Researcher: How does an antibody grip a surface where greasy side chains sit among charged and polar ones? The target is a bacterial YgiT-type zinc finger domain-containing protein.

Target sequence: MRNYPVESFEERMINYTVEVDGQLYLIEHVPARVCLETGEQLFSLETVERIQDIIDRQPCPNRIMETPVYDFAA

Starting antibody Fv: VH: EVQLVQSGAEVKKPGSSVKVSCKASGGTLSTLLISWVRQAPGQGLEWMGVILTLIDHIDYAQKFQGRVTITADESTSTAYMELSSLRSEDTAVYYCARSDLRKGTSGLDYWGQGTLVTVSS VL: NFMLTQPHSVSESPGKTVTISCTRSSGSIGSIYIQWYQQRPGSAPTTVIYRGSKRPSGVPDRFSGSIDSSSNSASLTISGLKTEDEADYYCQSIEEFLFRSVFGGGTKLTVL

In silico complex, binder last:
């Protein structure tokens, strides 16, 4: 059972990475509530709805990042 | 339109475990907040737990903590609920239900058909 | 942790109006989202109200929801009662960050 007193949280902006249908997304400045005792990151329903809205609409990205991809056999 | 199709009814002995599946169709599992709710004969609805794979979130009702495990398989769009150490009072219809984040709703807007689990010796 | 309390049963005649209450035991009713579900015998529940007062597509406008902070309760109001409205009704809330649900005990509506 998780019970978190209000004073146990820190509000932070984090970077969120997810893969949906083979496409990677990096979403910056996502508001999260971080439990000071455990480090667990919690997102409000409204924040999760916003993340999903970005994935669905696929708006013009602020930028495109290239990242190295490695085969495990390398 | 997303539908939730659950596995078939099961008859179990006390002390065993049951694993109920909930397959989402018409969407990806990552866009669905899946709750598990049960209803004993003649009784009300009882929340068991929730999973949202988009943010790796799983949580359980205190009553079931230690006995329930909720998982998901994104490749098959299927969520699972496993209840262990079964007793006769666990006899109930087990529902999965969804909130579709794409619709901006906080409610459970579609329910699976239910899975009857009967625990008897 | 809190409970949602509903009357066990209510009854009313066809064409009349009924109100089903859902009272929060601790904490403010205005700080949570309240949903209402209809469950007919042998069927899964269906949503008739979400976020306190909103109707899903296909739900008749004779179903309405409201919040009363003075009594710390939510209400489901059904006007123009029809025999098909005879069912069990549940209120439910969902927590903002942990997505935990609390269900009311349910109310059996009889249309006489």
């Amino acid at each position: 059972m998780r019970n978190y007193p209000v004073e146990s949280f820190e509000e932070r902006m984090i970077n969120y990475t997810v893969e949906v249908d083979g496409q990677l997304y990096l979403i910056e400045h996502v508001p999260a509530r971080v439990c000071l005792e455990t480090g667990e990151q919690l997102f409000s329903l409204e924040t999760v709805e916003r993340i999903q809205d970005i994935i669905d609409r696929q708006p013009c990205p602020n930028r495109i990042m290239e990242t190295p991809v490695y085969d495990f056999a390398a | 339109e997303v539908q939730l199709v659950q596995s078939g009814a099961e008859v179990k002995k006390p002390g065993s475990s049951v694993k109920v599946s909930c397959k989402a169709s018409g969407g990806t599992l990552s866009t669905l907040l899946i709750s598990w709710v049960r209803q004993a004969p003649g009784q009300g609805l009882e929340w068991m737990g929730v999973i949202l794979t988009l943010i790796d979130h799983i949580d359980y009702a205190q009553k079931f903590q230690g006995r329930v495990t909720i998982t998901a398989d994104e490749s098959t769009s299927t969520a699972y609920m496993e209840l262990s150490s079964l007793r006769s009072e666990d006899t109930a219809v087990y529902y999965c239900a969804r909130s579709d984040l794409r619709k901006g709703t906080s409610g459970l807007d579609y329910w699976g058909q239910g899975t009857l689990v009967t625990v008897s010796s | 942790n809190f409970m949602l309390t509903q009357p066990h049963s209510v009854s009313e005649s066809p064409g009349k109006t009924v109100t089903i209450s859902c009272t929060r035991s601790s904490g403010s009713i205005g700080s949570i989202y309240i949903q209402w579900y209809q469950q007919r015998p042998g069927s899964a529940p269906t949503t008739v109200i979400y976020r306190g007062s909103k109707r899903p597509s296909g739900v008749p406008d004779r179903f309405s929801g409201s919040i009363d902070s003075s009594s710390n309760s939510a209400s489901l109001t059904i006007s123009g009662l029809k025999t098909e409205d005879e069912a069990d009704y549940y209120c439910q809330s969902i927590e903002e960050f942990l997505f935990r649900s609390v269900f009311g005990g349910g109310t059996k509506l009889t249309v006489l």

Modeller: It has to cover the greasy parts without stranding the charges away from water. However reasonable they sound, the structures and binding effects here are computed, not measured. HC and LC mark the binder's heavy and light chains, each numbered sequentially; unprefixed residues are the target's.

Researcher: LC E96 touches S44 and shares a backbone hydrogen bond with L45, while LC F97 lies against R33, L42, F43 and S44. Tell me plainly whether LC E96P + LC F97H helps or harms binding.

Modeller: It harms predicted binding, and no reliable pose emerges. Proline lacks a backbone NH and histidine is more polar than phenylalanine, so either could be responsible.

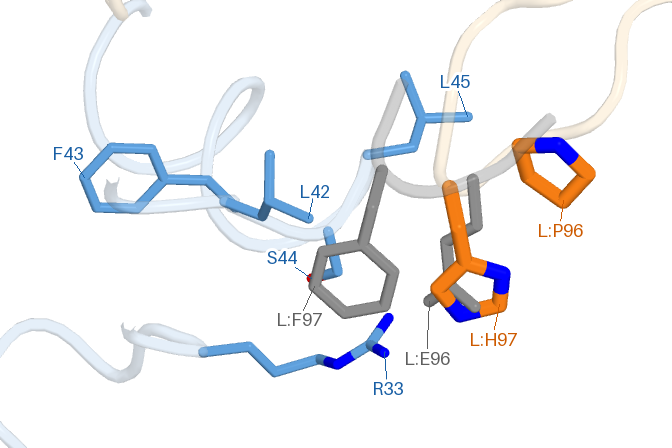
LC E96P + LC F97H beside R33 and L42 to L45, with old side chains gray, new ones orange and target residues blue. In every panel, a dashed line is a polar contact in that particular model; the description keeps to bonds found in a majority of the models.

Researcher: HC T105 grazes E49, and LC L98 rests on L42. How's binding affected by HC T105F + LC L98D?

Modeller: Very positively, in the prediction, making this the current lead. HC F105 covers L45 and makes a backbone hydrogen bond to E49, while LC D98 only brushes R2. Burying that leucine may explain the gain, though this variant doesn't separate the edits.

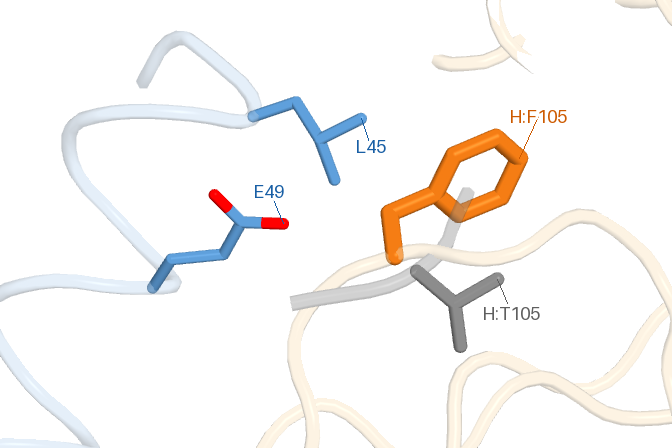
HC T105F beside target L45 and E49.

Researcher: LC F99 contacts S44, L45 and V48. What's your verdict on LC F99V: a help, a hindrance or neither?

Modeller: A large predicted hindrance, with no dependable pose. Valine is hydrophobic too, but probably too short to span that patch.

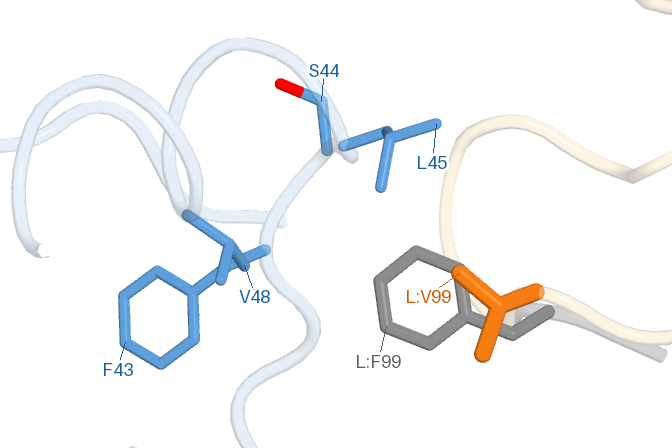
LC F99V beside target F43, S44, L45 and V48.

Researcher: LC Y33 leans on L45, and LC E96 meets S44 and the L45 backbone. Suppose LC Y33V + LC E96Y were present. Would this be a poorer binder?

Modeller: Yes, a poorer one, as modelled. LC V33 has no lasting contact; LC Y96 keeps the backbone bond but trades S44 for E46. Either loss of packing could matter.

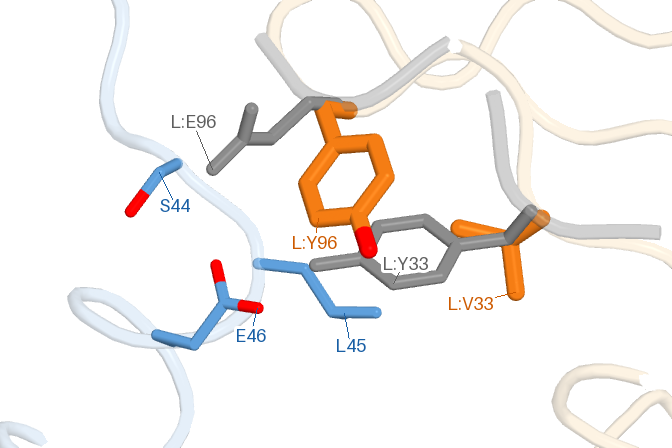
LC Y33V + LC E96Y beside target S44, L45 and E46.

Researcher: HC F105 covers L45 and bonds to E49. Does HC F105S help or harm?

Modeller: It harms predicted binding greatly. Serine only skims E49, and new contacts from HC Q65 to M1 and HC L101 to E49 don't compensate. This single edit suggests that the ring over L45 matters in its own right.

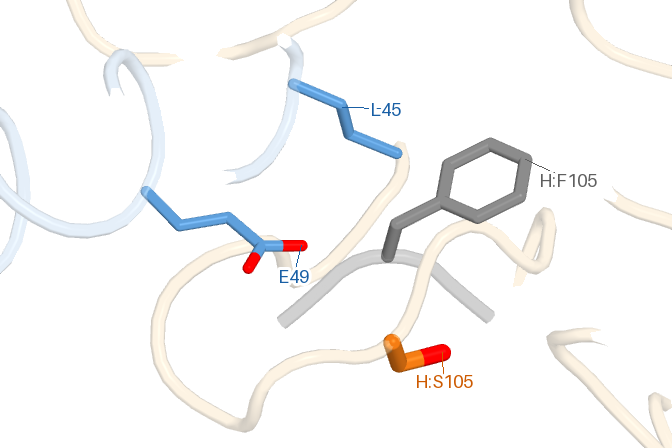
HC F105S beside target L45 and E49.

Researcher: HC T31 sits against Q52. How's binding affected by HC T31S?

Modeller: Positively, by prediction, and this becomes the current lead. Serine hardly reaches Q52. Losing a methyl group might ease crowding, but the contacts don't explain the gain.

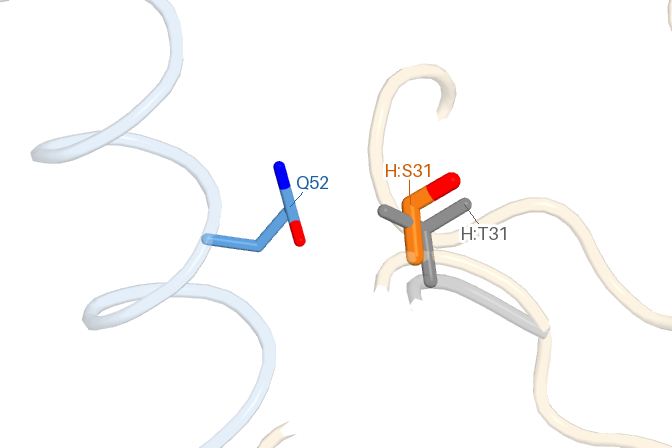
HC T31S beside target Q52.

Researcher: HC R102 touches Q52 and forms a salt bridge with D56; LC F97 covers R33 and L42 to S44. Your verdict on HC R102S + LC F97H?

Modeller: A severe hindrance to computed binding, leaving the pose uncertain. Serine gives up the positive charge and histidine offers less hydrophobic surface; both may contribute.

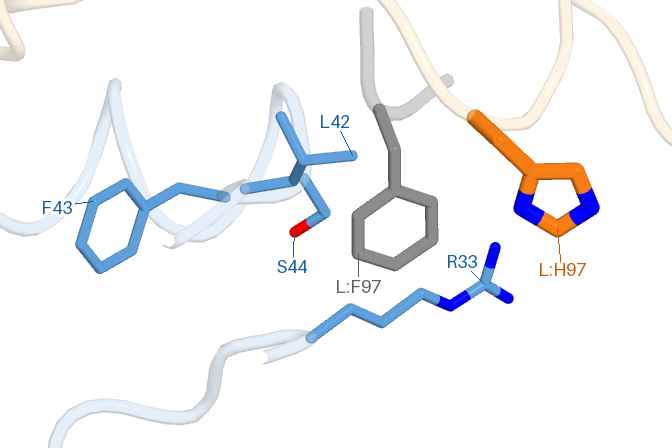
LC F97H beside target R33, L42, F43 and S44, with the variant laid onto the earlier design's pose.

Researcher: LC E96 touches S44 and bonds backbone to backbone with L45. Suppose LC E96D were present. Would binding be poorer?

Modeller: No, it's predicted to be better, so this is now the current lead. Aspartate still touches S44 and hydrogen bonds to the L45 backbone. The shorter acid may be well placed to accept a bond from an exposed NH where that helix begins.

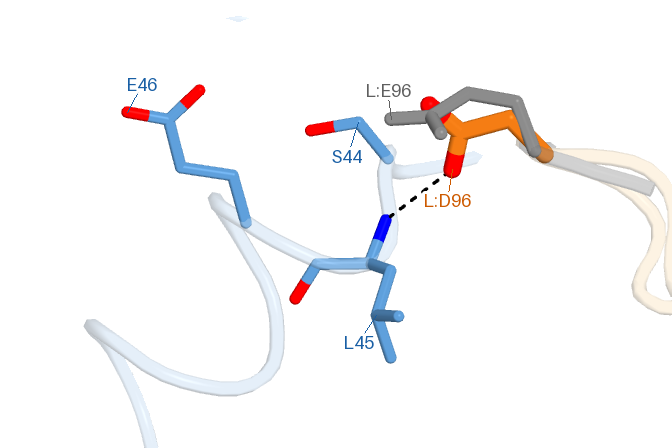
LC E96D beside target S44, L45 and E46.

Researcher: HC R102 lies along Q52 and D56. Tell me plainly whether HC R102D helps or harms.

Modeller: It harms modelled binding. Aspartate puts a negative charge near D56, so repulsion is the likely cause. HC L101 also shifts from Q52 to V48.

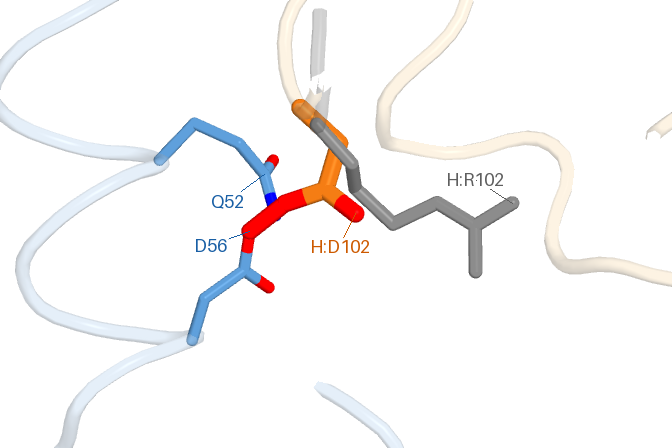
HC R102D beside target Q52 and D56.

Researcher: HC I58 makes a backbone hydrogen bond to R2. How's binding affected by HC I58L?

Modeller: It isn't, really, in the prediction, and the current lead stays. Leucine keeps no consistent contact, suggesting that the bond contributes little.

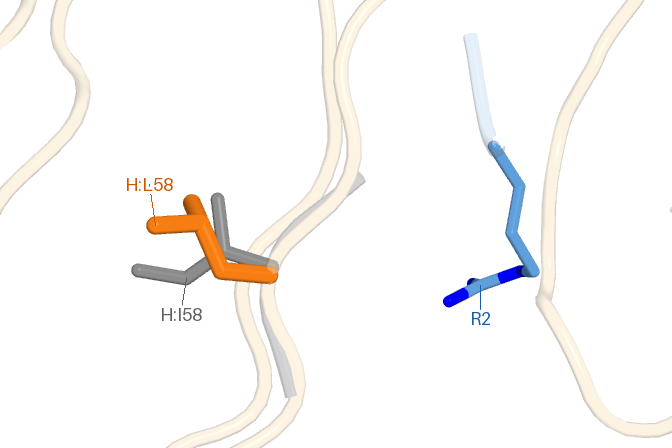
HC I58L beside target R2.

Researcher: HC T28 just brushes D21. Is HC T28S a help, a hindrance or neither?

Modeller: Neither, really, as computed. Serine makes no stable contact, but there seems little to lose at this edge.

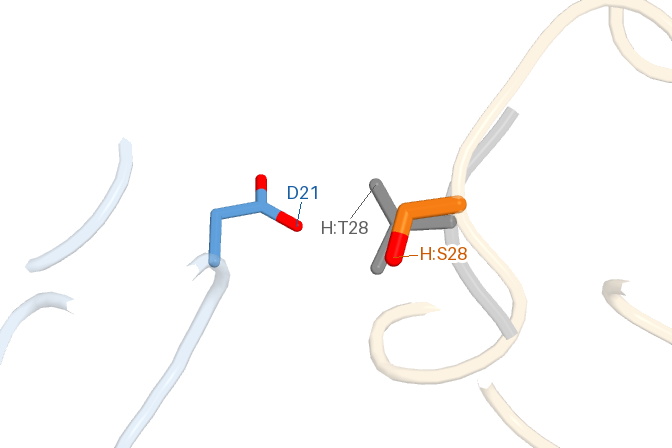
HC T28S beside target D21.

Researcher: HC I58 bonds to R2, and LC F97 covers R33 and L42 to S44. With HC I58L + LC F97Y, would this be a poorer binder?

Modeller: No, it's expected to be about as good. HC L58 grazes R2 and LC Y97 keeps the same partners, presumably because tyrosine preserves the benzene ring.

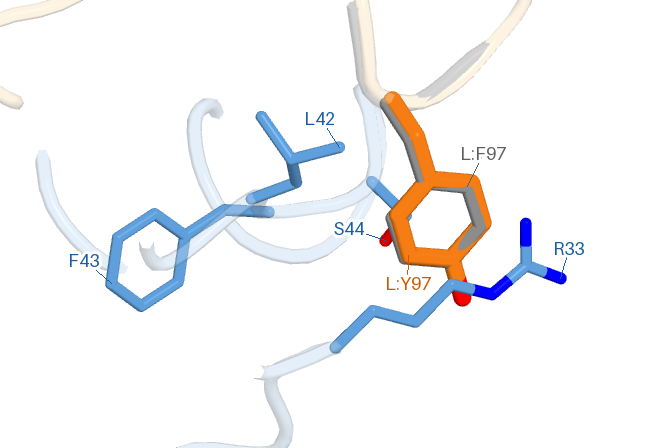
LC F97Y beside target R33, L42, F43 and S44.

Researcher: HC F105 and LC Y33 both contact L45, and the former bonds to E49. Does HC F105T + LC Y33L help or harm?

Modeller: It harms predicted binding. HC T105 scarcely reaches E49, and LC L33 only skims L45. Uncovering L45 probably outweighs the contacts gained elsewhere, including a salt bridge from HC R102 to D56.

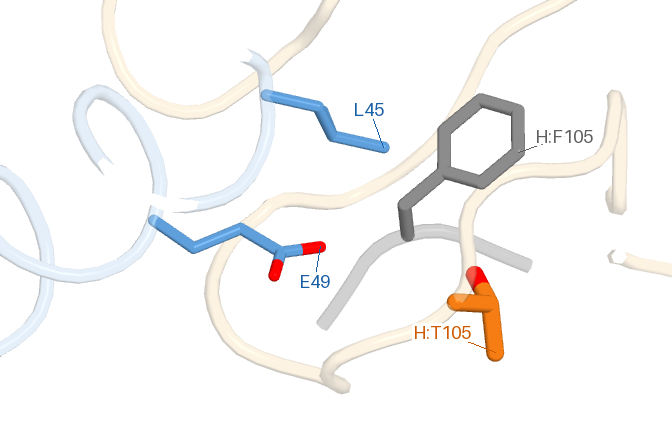
HC F105T beside target L45 and E49.

Researcher: LC F97 still rests on R33 and L42 to S44. How's binding affected by LC F97Y alone?

Modeller: Hardly at all, as modelled. The ring's contacts persist, and HC R102 gains a salt bridge with D56. The hydroxyl seems tolerated without adding anything, and the current lead keeps phenylalanine.

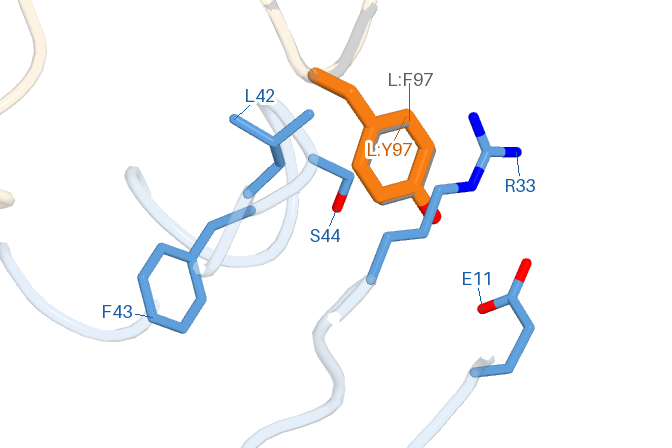
LC F97Y beside target E11, R33, L42, F43 and S44.

Researcher: LC I34 has no regular contact with the target. Your verdict on LC I34L?

Modeller: Neither help nor hindrance, by prediction. Leucine also stays clear of the target, which probably explains it. HC R102 loses its packing against D56 at no evident cost.

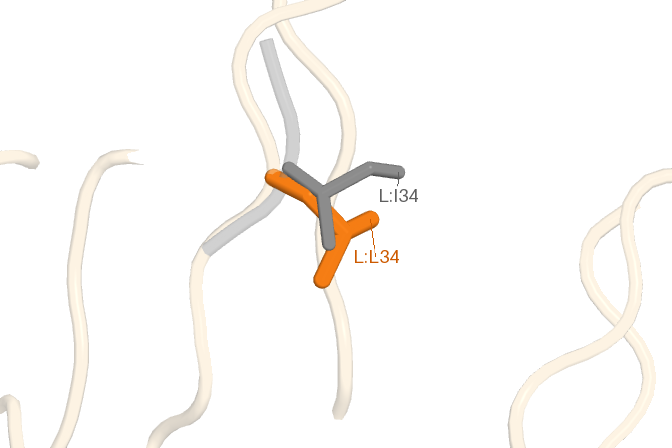
LC I34L, with no target residue near enough to draw.

Researcher: HC G104 lightly touches E49, as LC R100 does R2. Suppose HC G104I + LC R100Y were present. Would binding be poorer?

Modeller: Yes, it's predicted to be poorer. HC I104 still only grazes E49, LC Y100 rests on M1, and HC L101 picks up V48. Those contacts don't account for the loss, though the loop may miss glycine's flexibility.

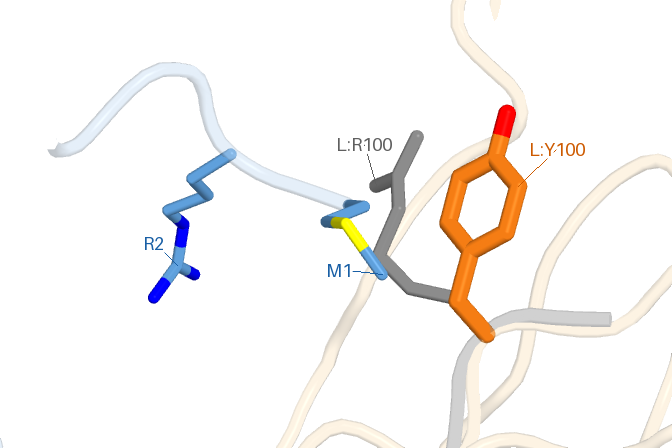
LC R100Y beside target M1 and R2.

Researcher: LC Y33 leans on L45, and LC F97 on R33 and L42 to S44. Tell me whether LC Y33A + LC F97Y helps or harms.

Modeller: Neither, really, in the prediction. LC Y97 keeps the ring's contacts, LC A33 loses L45, and LC F99 loses V48. LC I32 now meets L45, perhaps standing in for the missing tyrosine.

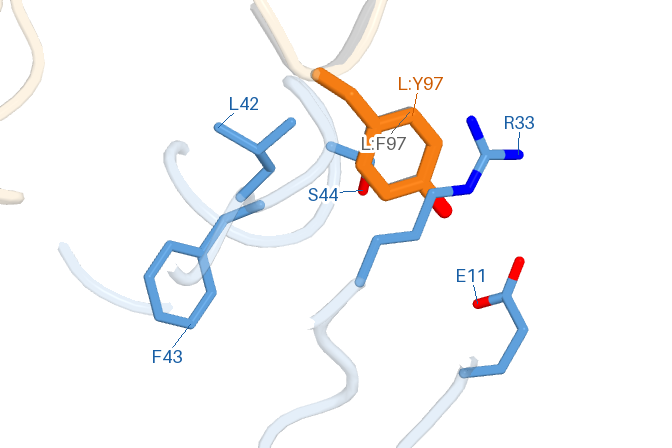
LC F97Y beside target E11, R33, L42, F43 and S44.

Researcher: Which design comes out best overall?

Modeller: The one carrying HC T31S + HC T105F + LC E96D + LC L98D. It's predicted to bind far better than the start, with a confidently modelled interface.

Its sequence: VH: EVQLVQSGAEVKKPGSSVKVSCKASGGTLSSLLISWVRQAPGQGLEWMGVILTLIDHIDYAQKFQGRVTITADESTSTAYMELSSLRSEDTAVYYCARSDLRKGFSGLDYWGQGTLVTVSS VL: NFMLTQPHSVSESPGKTVTISCTRSSGSIGSIYIQWYQQRPGSAPTTVIYRGSKRPSGVPDRFSGSIDSSSNSASLTISGLKTEDEADYYCQSIEDFDFRSVFGGGTKLTVL

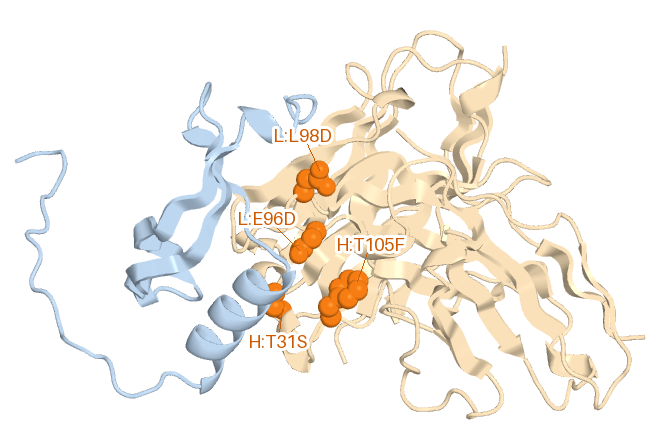
The whole final complex, target pale blue and binder pale orange, with side chains that differ from the start as orange spheres.

Researcher: So what does this target want from a binder?

Modeller: The predictions favor aromatic cover over L45 and V48, from phenylalanines at HC 105 and LC 99, and either phenylalanine or tyrosine at LC 97 against R33 and L42 to S44. The ring at LC 33 looks more dispensable. They also favor aspartate at LC 96 by the L45 backbone, arginine at HC 102 near D56, and serine over threonine at HC 31.

HC L52, HC L54, HC I55 and HC L101 add packing, while HC D59 pairs with R2 and LC R51 with E49, though no variant tests these positions. The predictions argue against small side chains at HC 105 or LC 99 and against an acid facing D56. Histidine at LC 97 is also suspect, although it appears only alongside other edits.